Engineer: The target is a bacterial glyoxalase/bleomycin resistance protein/dioxygenase.

Target sequence: MDEQPYAAAITFVPVADLHASAVCYGAALGLPLVLDQGGIHIYRVARGGYLGLCQQAAPPIADDRLILTIVTADVDAVYQRLVAAGITTDGPPRENPRYRIYHFFARDPDGYRLEVQRFLHPFDGDERQTR

Starting nanobody sequence: QVQLQESGGGLVQAGGSLRLSCTTSGFTSSFKNTSWFRQAPGEEREFVGAILTALNFTDYADSVKGRFTISRDNAKNTFYLQMNSLKTEDTAVYYCAAGRGFFLRRRKNVKYWGQGTQVTVSS

A model of the two together, with the target as the first chain:
Amino acid sequence: MDEQPYAAAITFVPVADLHASAVCYGAALGLPLVLDQGGIHIYRVARGGYLGLCQQAAPPIADDRLILTIVTADVDAVYQRLVAAGITTDGPPRENPRYRIYHFFARDPDGYRLEVQRFLHPFDGDERQTR
Amino acid sequence: QVQLQESGGGLVQAGGSLRLSCTTSGFTSSFKNTSWFRQAPGEEREFVGAILTALNFTDYADSVKGRFTISRDNAKNTFYLQMNSLKTEDTAVYYCAAGRGFFLRRRKNVKYWGQGTQVTVSS
């Protein structure tokens, strides 16, 4: 058993409109909403991994230095769901041989970069790749 | 040409129910959401509820949550607003609408509007 003292990691980002964010993360990406504290929503991305959204009236402009990456075996299916929802992407999923991944990018309602990918090599931190 | 046609409006007593219909024509798979807005005299159109068709996702304004339900019949190109437990403040012209993207609640993101149907709730 891994004896890590940490149960989870949460990334918090400011957003302008939690309802618009829910269309993206809740409906299109299918992430379960696991905590609603009014102006804060937390979605489960994976076991032990969460995305927290903090509603602000005038949040900072989305910073392109931040990439919100979701790792899944089902990259093509997620791409099709996002396109069906009218979400802007950088095109269909493709291999990136430098990093040995299969991926695409999209933009969330606040302009944050979303990356949806799978690794094309073993990745010790992702039990879903063994299935 | 995309067209939206509302029906089912009328006069109803407070506490009563109405079911509005929106029949759609000229729609393609490119329209991702359909919604209901309403407008009282002298006010701006306000969001009532929406369904994101590709994802079977619904969203409702707080003022109608638990009382109003949106549903679809894809075979008939029709979507519905079931309004229960109506209040006098629900009196308005109700519009069905179609659009794209994340911003289901925003009037200015609507691409197409119906002509509206009057709902009057008397005390």
């Amino acid at each position: 058993m891994d004896e890590q003292p940490y149960a989870a990691a949460i990334t918090f980002v400011p957003v302008a409109d939690l309802h618009a964010s829910a269309v993206c993360y809740g409906a299109a990406l299918g992430l379960p909403l696991v905590l609603d504290q009014g102006g804060i929503h937390i979605y489960r991305v994976a076991r032990g991994g969460y995305l927290g959204l903090c509603q602000q009236a005038a949040p900072p402009i989305a910073d392109d230095r931040l990439i919100l990456t979701i790792v899944t075996a089902d990259v093509d299916a997620v791409y099709q769901r996002l396109v069906a929802a009218g979400i802007t992407t950088d095109g269909p999923p493709r291999e990136n041989p430098r990093y040995r991944i299969y991926h695409f990018f999209a933009r969330d309602p606040d302009g944050y970069r979303l990356e949806v990918q799978r690794f094309l090599h073993p990745f010790d931190g992702d039990e879903r790749q063994t299935r | 040409q995309v067209q939206l046609q509302e029906s089912g409006g009328g006069l109803v007593q407070a506490g009563g129910s109405l079911r509005l219909s929106c029949t759609t024509s000229g729609f393609t798979s490119s329209f991702k959401n359909t919604s209901w807005f309403r407008q009282a005299p002298g006010e701006e159109r306000e969001f009532v509820g929406a369904i994101l068709t590709a994802l079977n996702f619904t969203d409702y304004a707080d003022s109608v949550k638990g009382r109003f339900t949106i549903s679809r019949d894809n075979a008939k190109n029709t979507f519905y607003l079931q309004m229960n437990s109506l209040k006098t403040e629900d009196t308005a012209v109700y519009y069905c609408a179609a659009g794209r993207g994340f911003f289901l609640r925003r009037r200015k993101n609507v691409k197409y509007w119906g002509q509206g149907t009057q709902v009057t709730v008397s005390s």

Analyst: All structures and binding effects here are computed predictions, not laboratory measurements.

Engineer: Numbering sequentially along each chain, the first mutant has G101M and F103Q in the nanobody's CDR3. How does it fare?

Analyst: It is predicted to bind far more weakly. In the starting design, G101 grazes target A85 and G86, while F103 rests against target A20 and P109. The mutant has no reliable placement. Methionine may crowd a tight spot, or glutamine may suit the nonpolar patch poorly, but the two effects cannot be separated. The starting design remains the baseline.

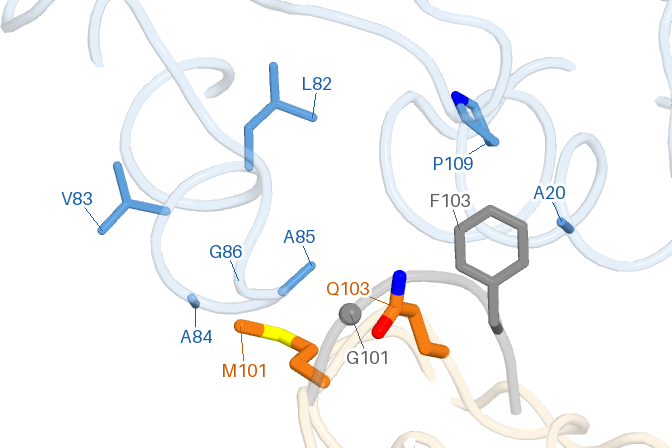
G101M and F103Q overlaid on the earlier pose near target A20, A85, G86 and P109, with old side chains gray, new ones orange and target residues blue. The close-ups each come from a single predicted structure, whose polar contacts are dashed; some don't hold up in repeat predictions, and the text doesn't count them.

Engineer: What about L52T, in CDR2?

Analyst: That is expected to reduce affinity sharply. L52 lies against A85, in a target helix, and with threonine the binding geometry becomes uncertain. Threonine is shorter and carries a hydroxyl, so it may cover this nonpolar surface less well. Leucine stays.

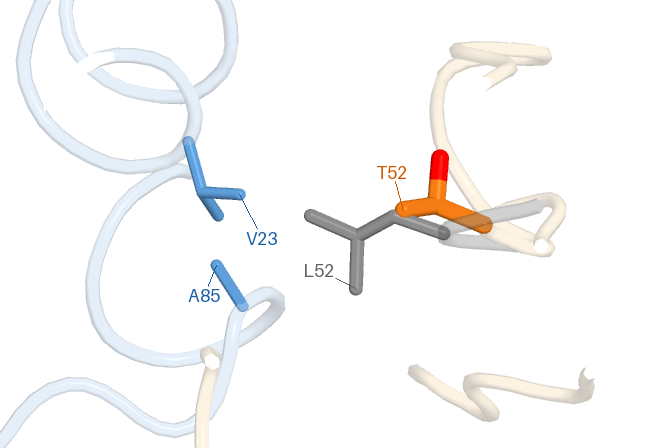
L52T superimposed on the earlier pose, with target V23 and A85.

Engineer: And R106M, in CDR3?

Analyst: It comes out far behind in the prediction and is set aside. R106 only brushes D17, in a target loop, and the mutant cannot be placed with confidence. Methionine removes a positive charge near an acidic residue, but so faint a contact does not explain so large a loss.

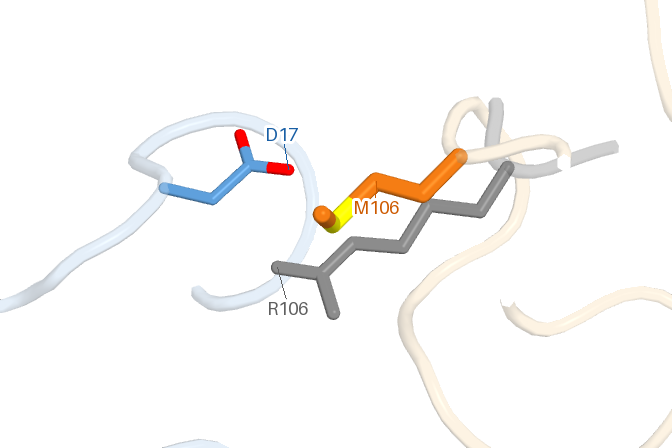
R106M beside target D17.

Engineer: What does F102V do in the same nanobody loop?

Analyst: It is expected to enhance affinity, and it becomes the baseline. F102 contacts target A20, V23, C24, I87, D108 and P109. Valine gives up C24 and D108 but keeps the rest. Its compact, branched side chain may fit more comfortably where the target's helix and loops meet, so touching more residues is not necessarily an advantage.

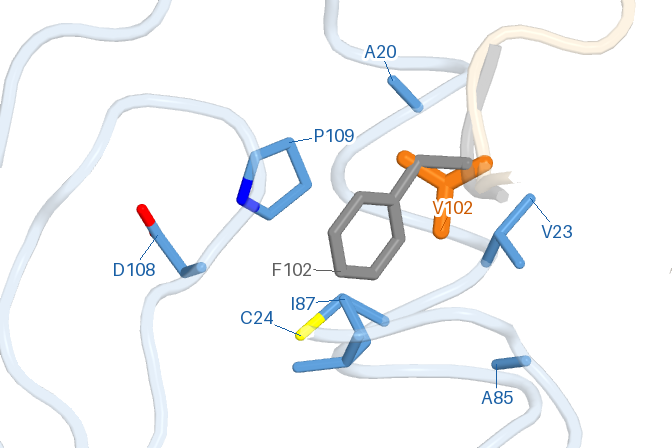
F102V among target A20, V23, C24, I87, D108 and P109.

Engineer: With V102 in place, how does F57L in CDR2 compare?

Analyst: It is far inferior by the score, so F57 stays. The ring lies on V23 and A27 along a target helix, whereas the leucine mutant finds no dependable pose. Leucine is also hydrophobic, which suggests that the ring's reach or flat face matters here.

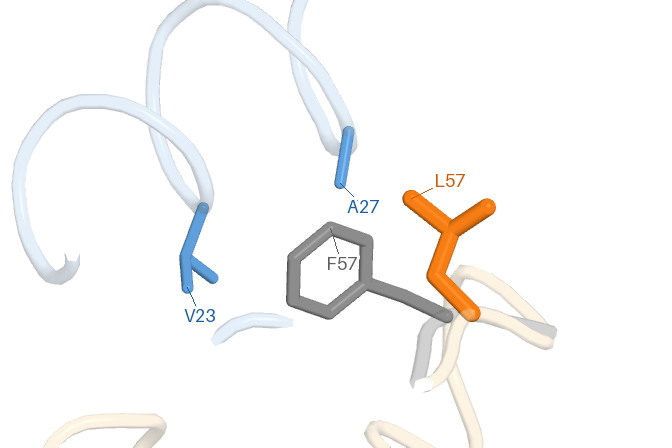
F57L laid over the earlier pose, next to target V23 and A27.

Engineer: And the same replacement in CDR3, F103L?

Analyst: That is expected to hurt badly and is not kept. F103 spans target A20, in a helix, and P109, in a loop; with leucine, the complex is poorly defined. Aromatic rings often stack well against proline, and a branched side chain may not reproduce that fit.

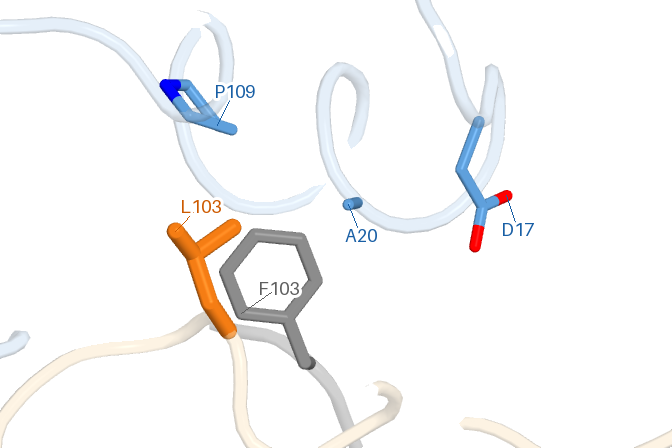
F103L with target D17, A20 and P109.

Engineer: Back in CDR2, what happens with F57R?

Analyst: The mutant is predicted to bind much more weakly, leaving the baseline unchanged. No trustworthy pose shows where arginine goes. Target V23 and A27 offer phenylalanine a hydrocarbon surface, which probably does little to repay the cost of stripping water from a charged group.

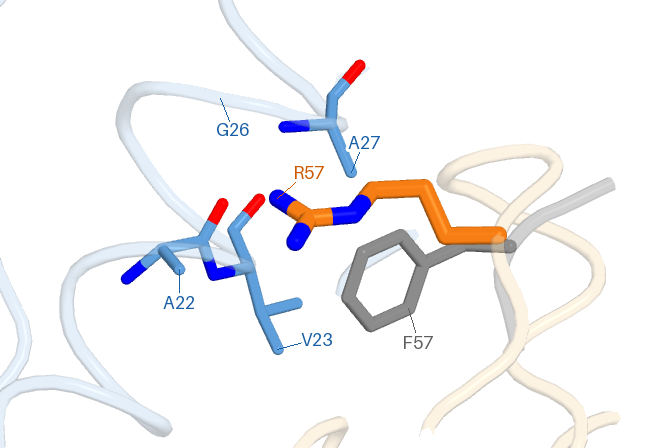
F57R overlaid on the earlier pose beside target A22, V23, G26 and A27.

Engineer: How do A54M and D59H do together, both in CDR2?

Analyst: They come out far behind in the prediction, and neither is retained. In the baseline, A54 just reaches target A84, and D59 skims target H19. The mutant's placement is unresolved. Added bulk at 54 or lost negative charge at 59 could be responsible, but these marginal contacts do not tell us which.

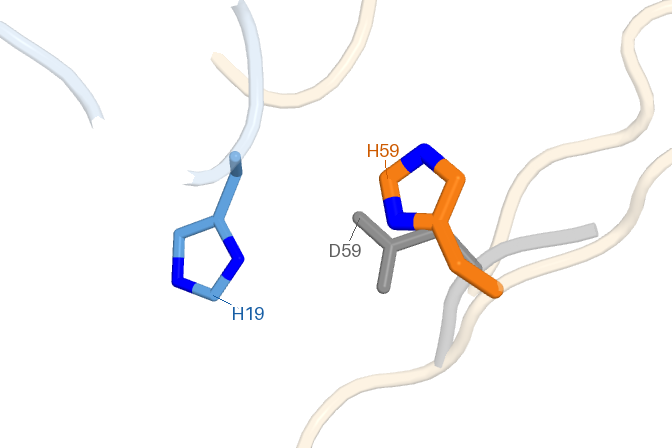
D59H superimposed on the earlier pose near target H19.

Engineer: What about R106K, in CDR3?

Analyst: It is expected to reduce affinity greatly, so arginine remains. R106 has only a glancing contact with target D17, and lysine yields no convincing pose. Keeping the positive charge is evidently not enough, though the contacts leave the cause unexplained.

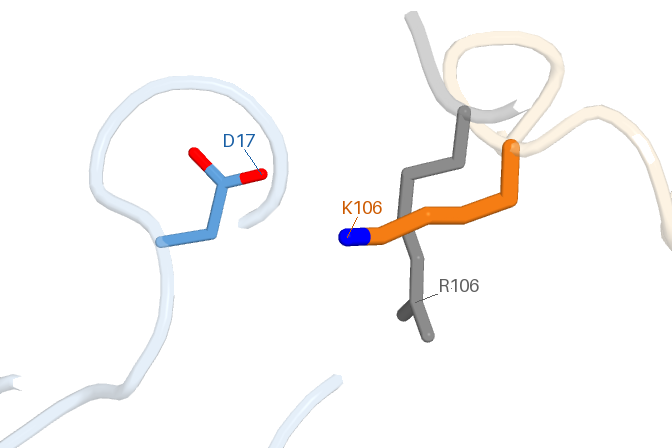
R106K next to target D17.

Engineer: How does F57Y, in CDR2, turn out?

Analyst: It is superior by the score and joins V102 in the baseline. Tyrosine keeps the contacts with target V23 and A27, while nanobody V102 gains one with target A85. Taken with the leucine and arginine results, this suggests that the helix favors an aromatic ring. No hydrogen bond to the target appears for the added hydroxyl, so the benefit may come from a small shift in seating.

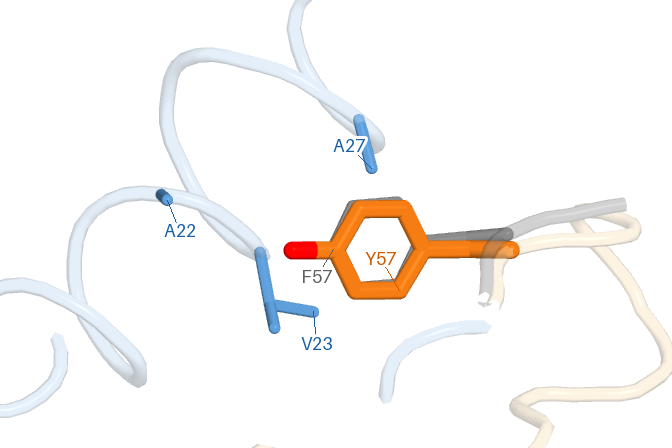
F57Y against target A22, V23 and A27.

Engineer: On that baseline, what is the effect of F103G in CDR3?

Analyst: The mutant is predicted to bind far more weakly and is dropped. Glycine has no side chain to cover target A20 and P109, and no reliable complex emerges. It may also loosen the loop that holds the neighboring V102 and L104 against the target.

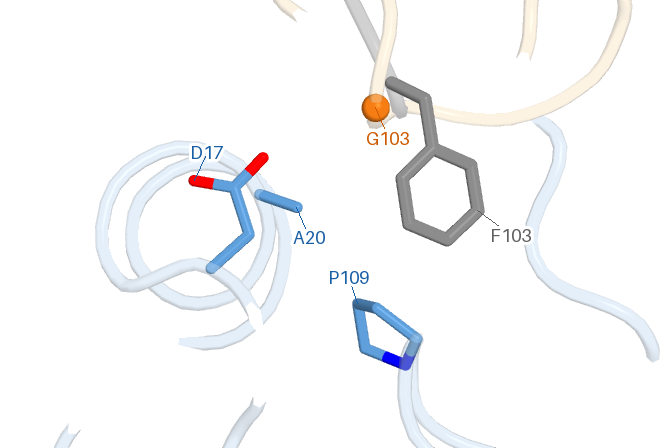
F103G near target D17, A20 and P109.

Engineer: And R100S with R105P, also in CDR3?

Analyst: The pair is expected to hurt severely, so both arginines stay. R100 has no persistent target contact, while R105 leans on target H19. The mutant's binding mode is uncertain. Proline removes a long side chain and restricts the backbone, which could distort the loop, but an indirect effect of R100S cannot be excluded.

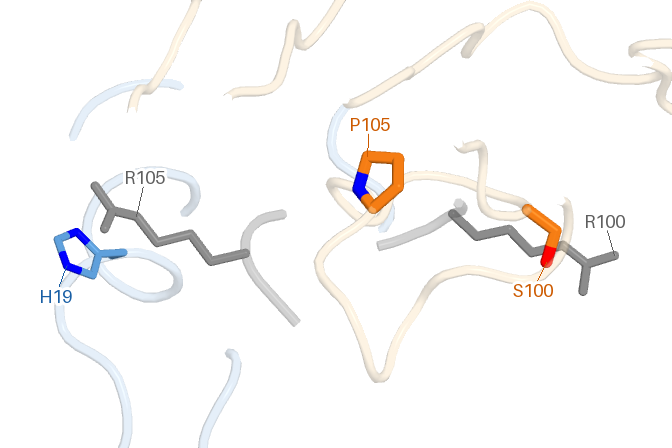
R100S and R105P laid over the earlier pose, with target H19.

Engineer: What does L104F do in that loop?

Analyst: It comes out behind in the prediction, and leucine is kept. Both side chains contact target V23, but in the mutant, nanobody V102 loses its contact with target A85. The larger ring gains no new partner and may nudge CDR3 out of its preferred position.

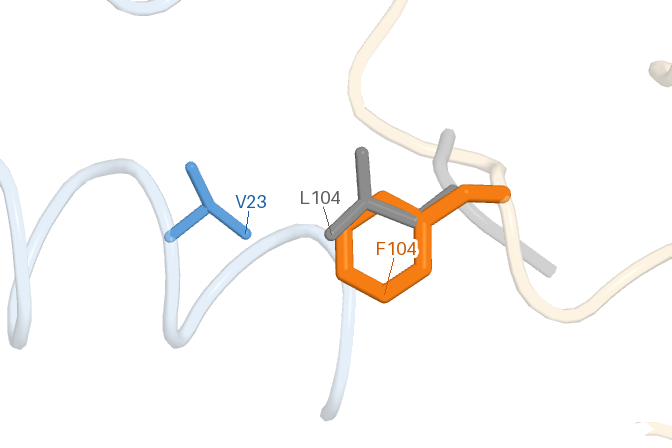
L104F beside target V23.

Engineer: How about L52H combined with Y57F, in CDR2?

Analyst: That mutant is far inferior by the score and is not adopted. In the baseline, L52 meets target A85, and Y57 covers target V23 and A27; the mutant has no well-defined pose. Y57F alone would simply restore the previous baseline, which does have one, so L52H is the likely main cause. As with threonine, a more polar residue seems unwelcome at 52.

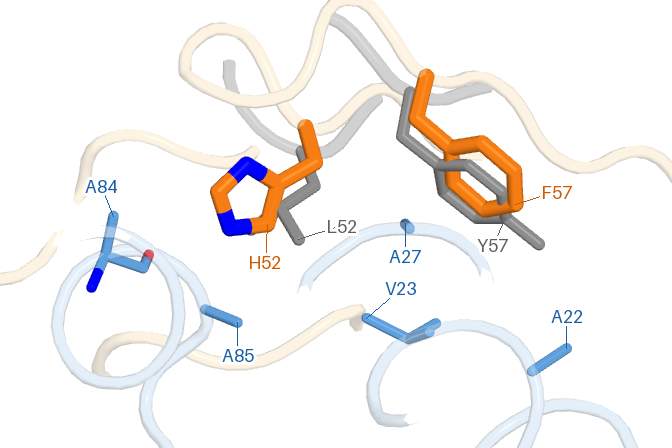
L52H and Y57F overlaid on the earlier pose near target V23, A27, A84 and A85.

Engineer: What happens with R106N, in CDR3?

Analyst: It is about level by the score, so the baseline keeps arginine. In this baseline, R106 forms a salt bridge with target D17, whereas asparagine makes no lasting target contact. The bridge therefore looks dispensable. The contacts do not explain why methionine and lysine fare so much worse, although those replacements sit on earlier baselines.

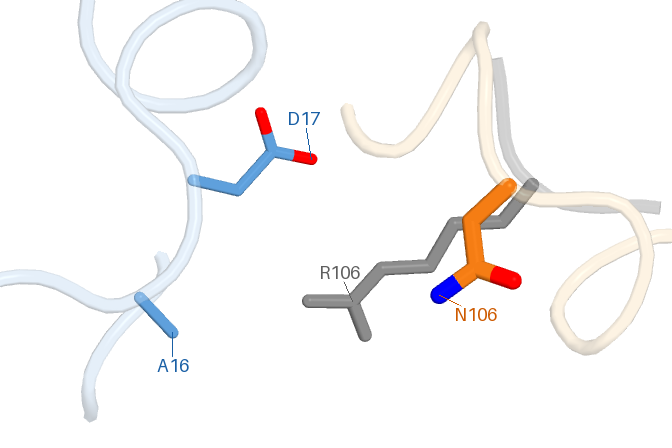
R106N with target A16 and D17.

Engineer: And K32T in CDR1 together with K111L in CDR3?

Analyst: This mutant is predicted to bind far more tightly, and both replacements enter the baseline. K32 only grazes target V83, A84 and G86, while T32 settles against A84, A85 and G86, where a target helix runs into a loop. Neither lysine nor leucine at 111 holds a contact with the target.

The surrounding packing also shifts. Nanobody L52 moves from target A85 to V23, nanobody L55 trades target A27 for A84, and nanobody V102 lets go of target A85. A short, uncharged threonine may nestle against these small residues better than lysine does, but K111L could contribute through loop shape, so the credit belongs to the pair.

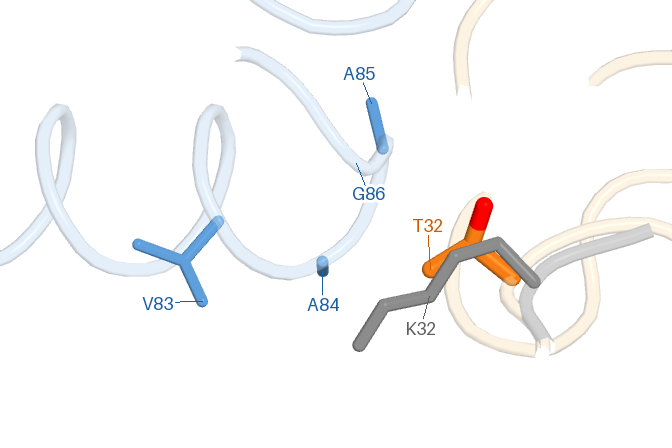
K32T beside target V83, A84, A85 and G86.

Engineer: From there, what does L55F in CDR2 do?

Analyst: Predicted affinity is essentially unchanged, and L55 stays. Leucine contacts the target's helical residues A28, R81, A84 and A85. Phenylalanine keeps these and adds target A27, while nanobody T32 gains a hydrogen bond to the backbone of target A85. The site seems to accept either hydrophobic side chain, with no clear return on the added contacts.

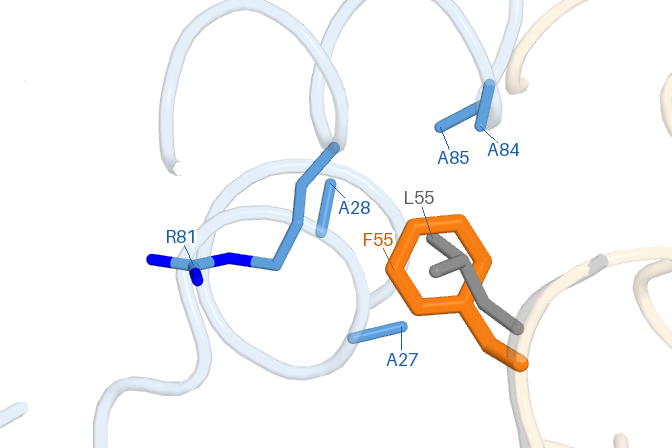
L55F among target A27, A28, R81, A84 and A85.

Engineer: How does F103H, in CDR3, compare?

Analyst: It comes out roughly even in the prediction and is not carried forward. Histidine keeps target A20 but loses P109, and the salt bridge from nanobody R106 to target D17 disappears. Histidine is flat and aromatic, unlike leucine or glycine, so ring shape may matter more than the proline contact itself. The baseline differs across those comparisons, which makes that inference tentative.

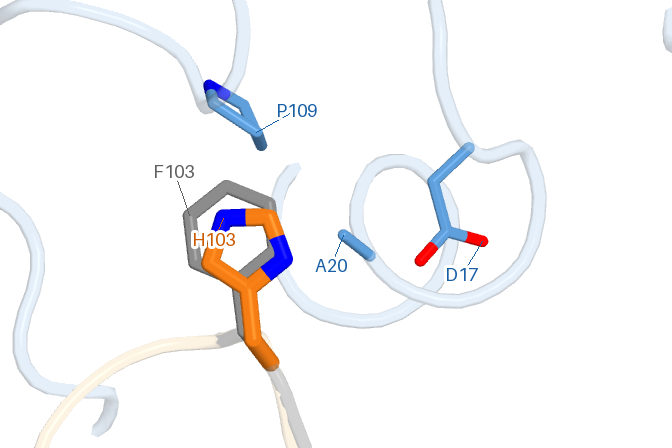
F103H with target D17, A20 and P109.

Engineer: Which design ranks best overall?

Analyst: The one carrying K32T, F57Y, F102V and K111L. It is predicted to bind far more tightly than the starting design, and its interface is modelled with confidence.

Final sequence: QVQLQESGGGLVQAGGSLRLSCTTSGFTSSFTNTSWFRQAPGEEREFVGAILTALNYTDYADSVKGRFTISRDNAKNTFYLQMNSLKTEDTAVYYCAAGRGVFLRRRKNVLYWGQGTQVTVSS

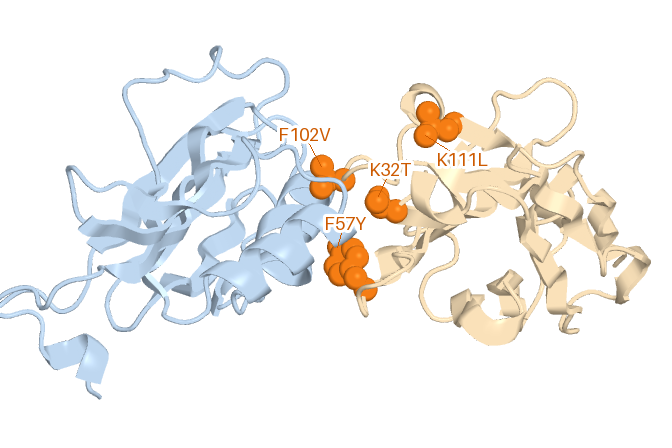
The whole final complex, with the target pale blue, the nanobody pale orange and the side chains at K32T, F57Y, F102V and K111L as orange spheres.

Engineer: What does this target want from a binder?

Analyst: The predictions favor closely fitted, mostly nonpolar packing around target A20, V23, A27, A84, A85, I87 and P109. In the nanobody's CDR3, that means compact valine at 102, a flat ring such as phenylalanine or histidine at 103, and leucine over phenylalanine at 104. In CDR2, they favor leucine at 52, leucine or phenylalanine at 55, and an aromatic residue, preferably tyrosine, at 57. Threonine at 32 and leucine at 111 are favored as a pair over the lysines. Nanobody R105 rests on target H19, and R106 pairs with target D17, though asparagine serves about as well at 106.

The predictions argue against threonine or histidine at 52, leucine or arginine at 57, leucine or glycine at 103, and methionine or lysine at 106. They also disfavor G101M with F103Q, A54M with D59H, and R100S with R105P, each judged only as a pair. On this surface, side-chain shape appears to matter more than added bulk or extra contacts.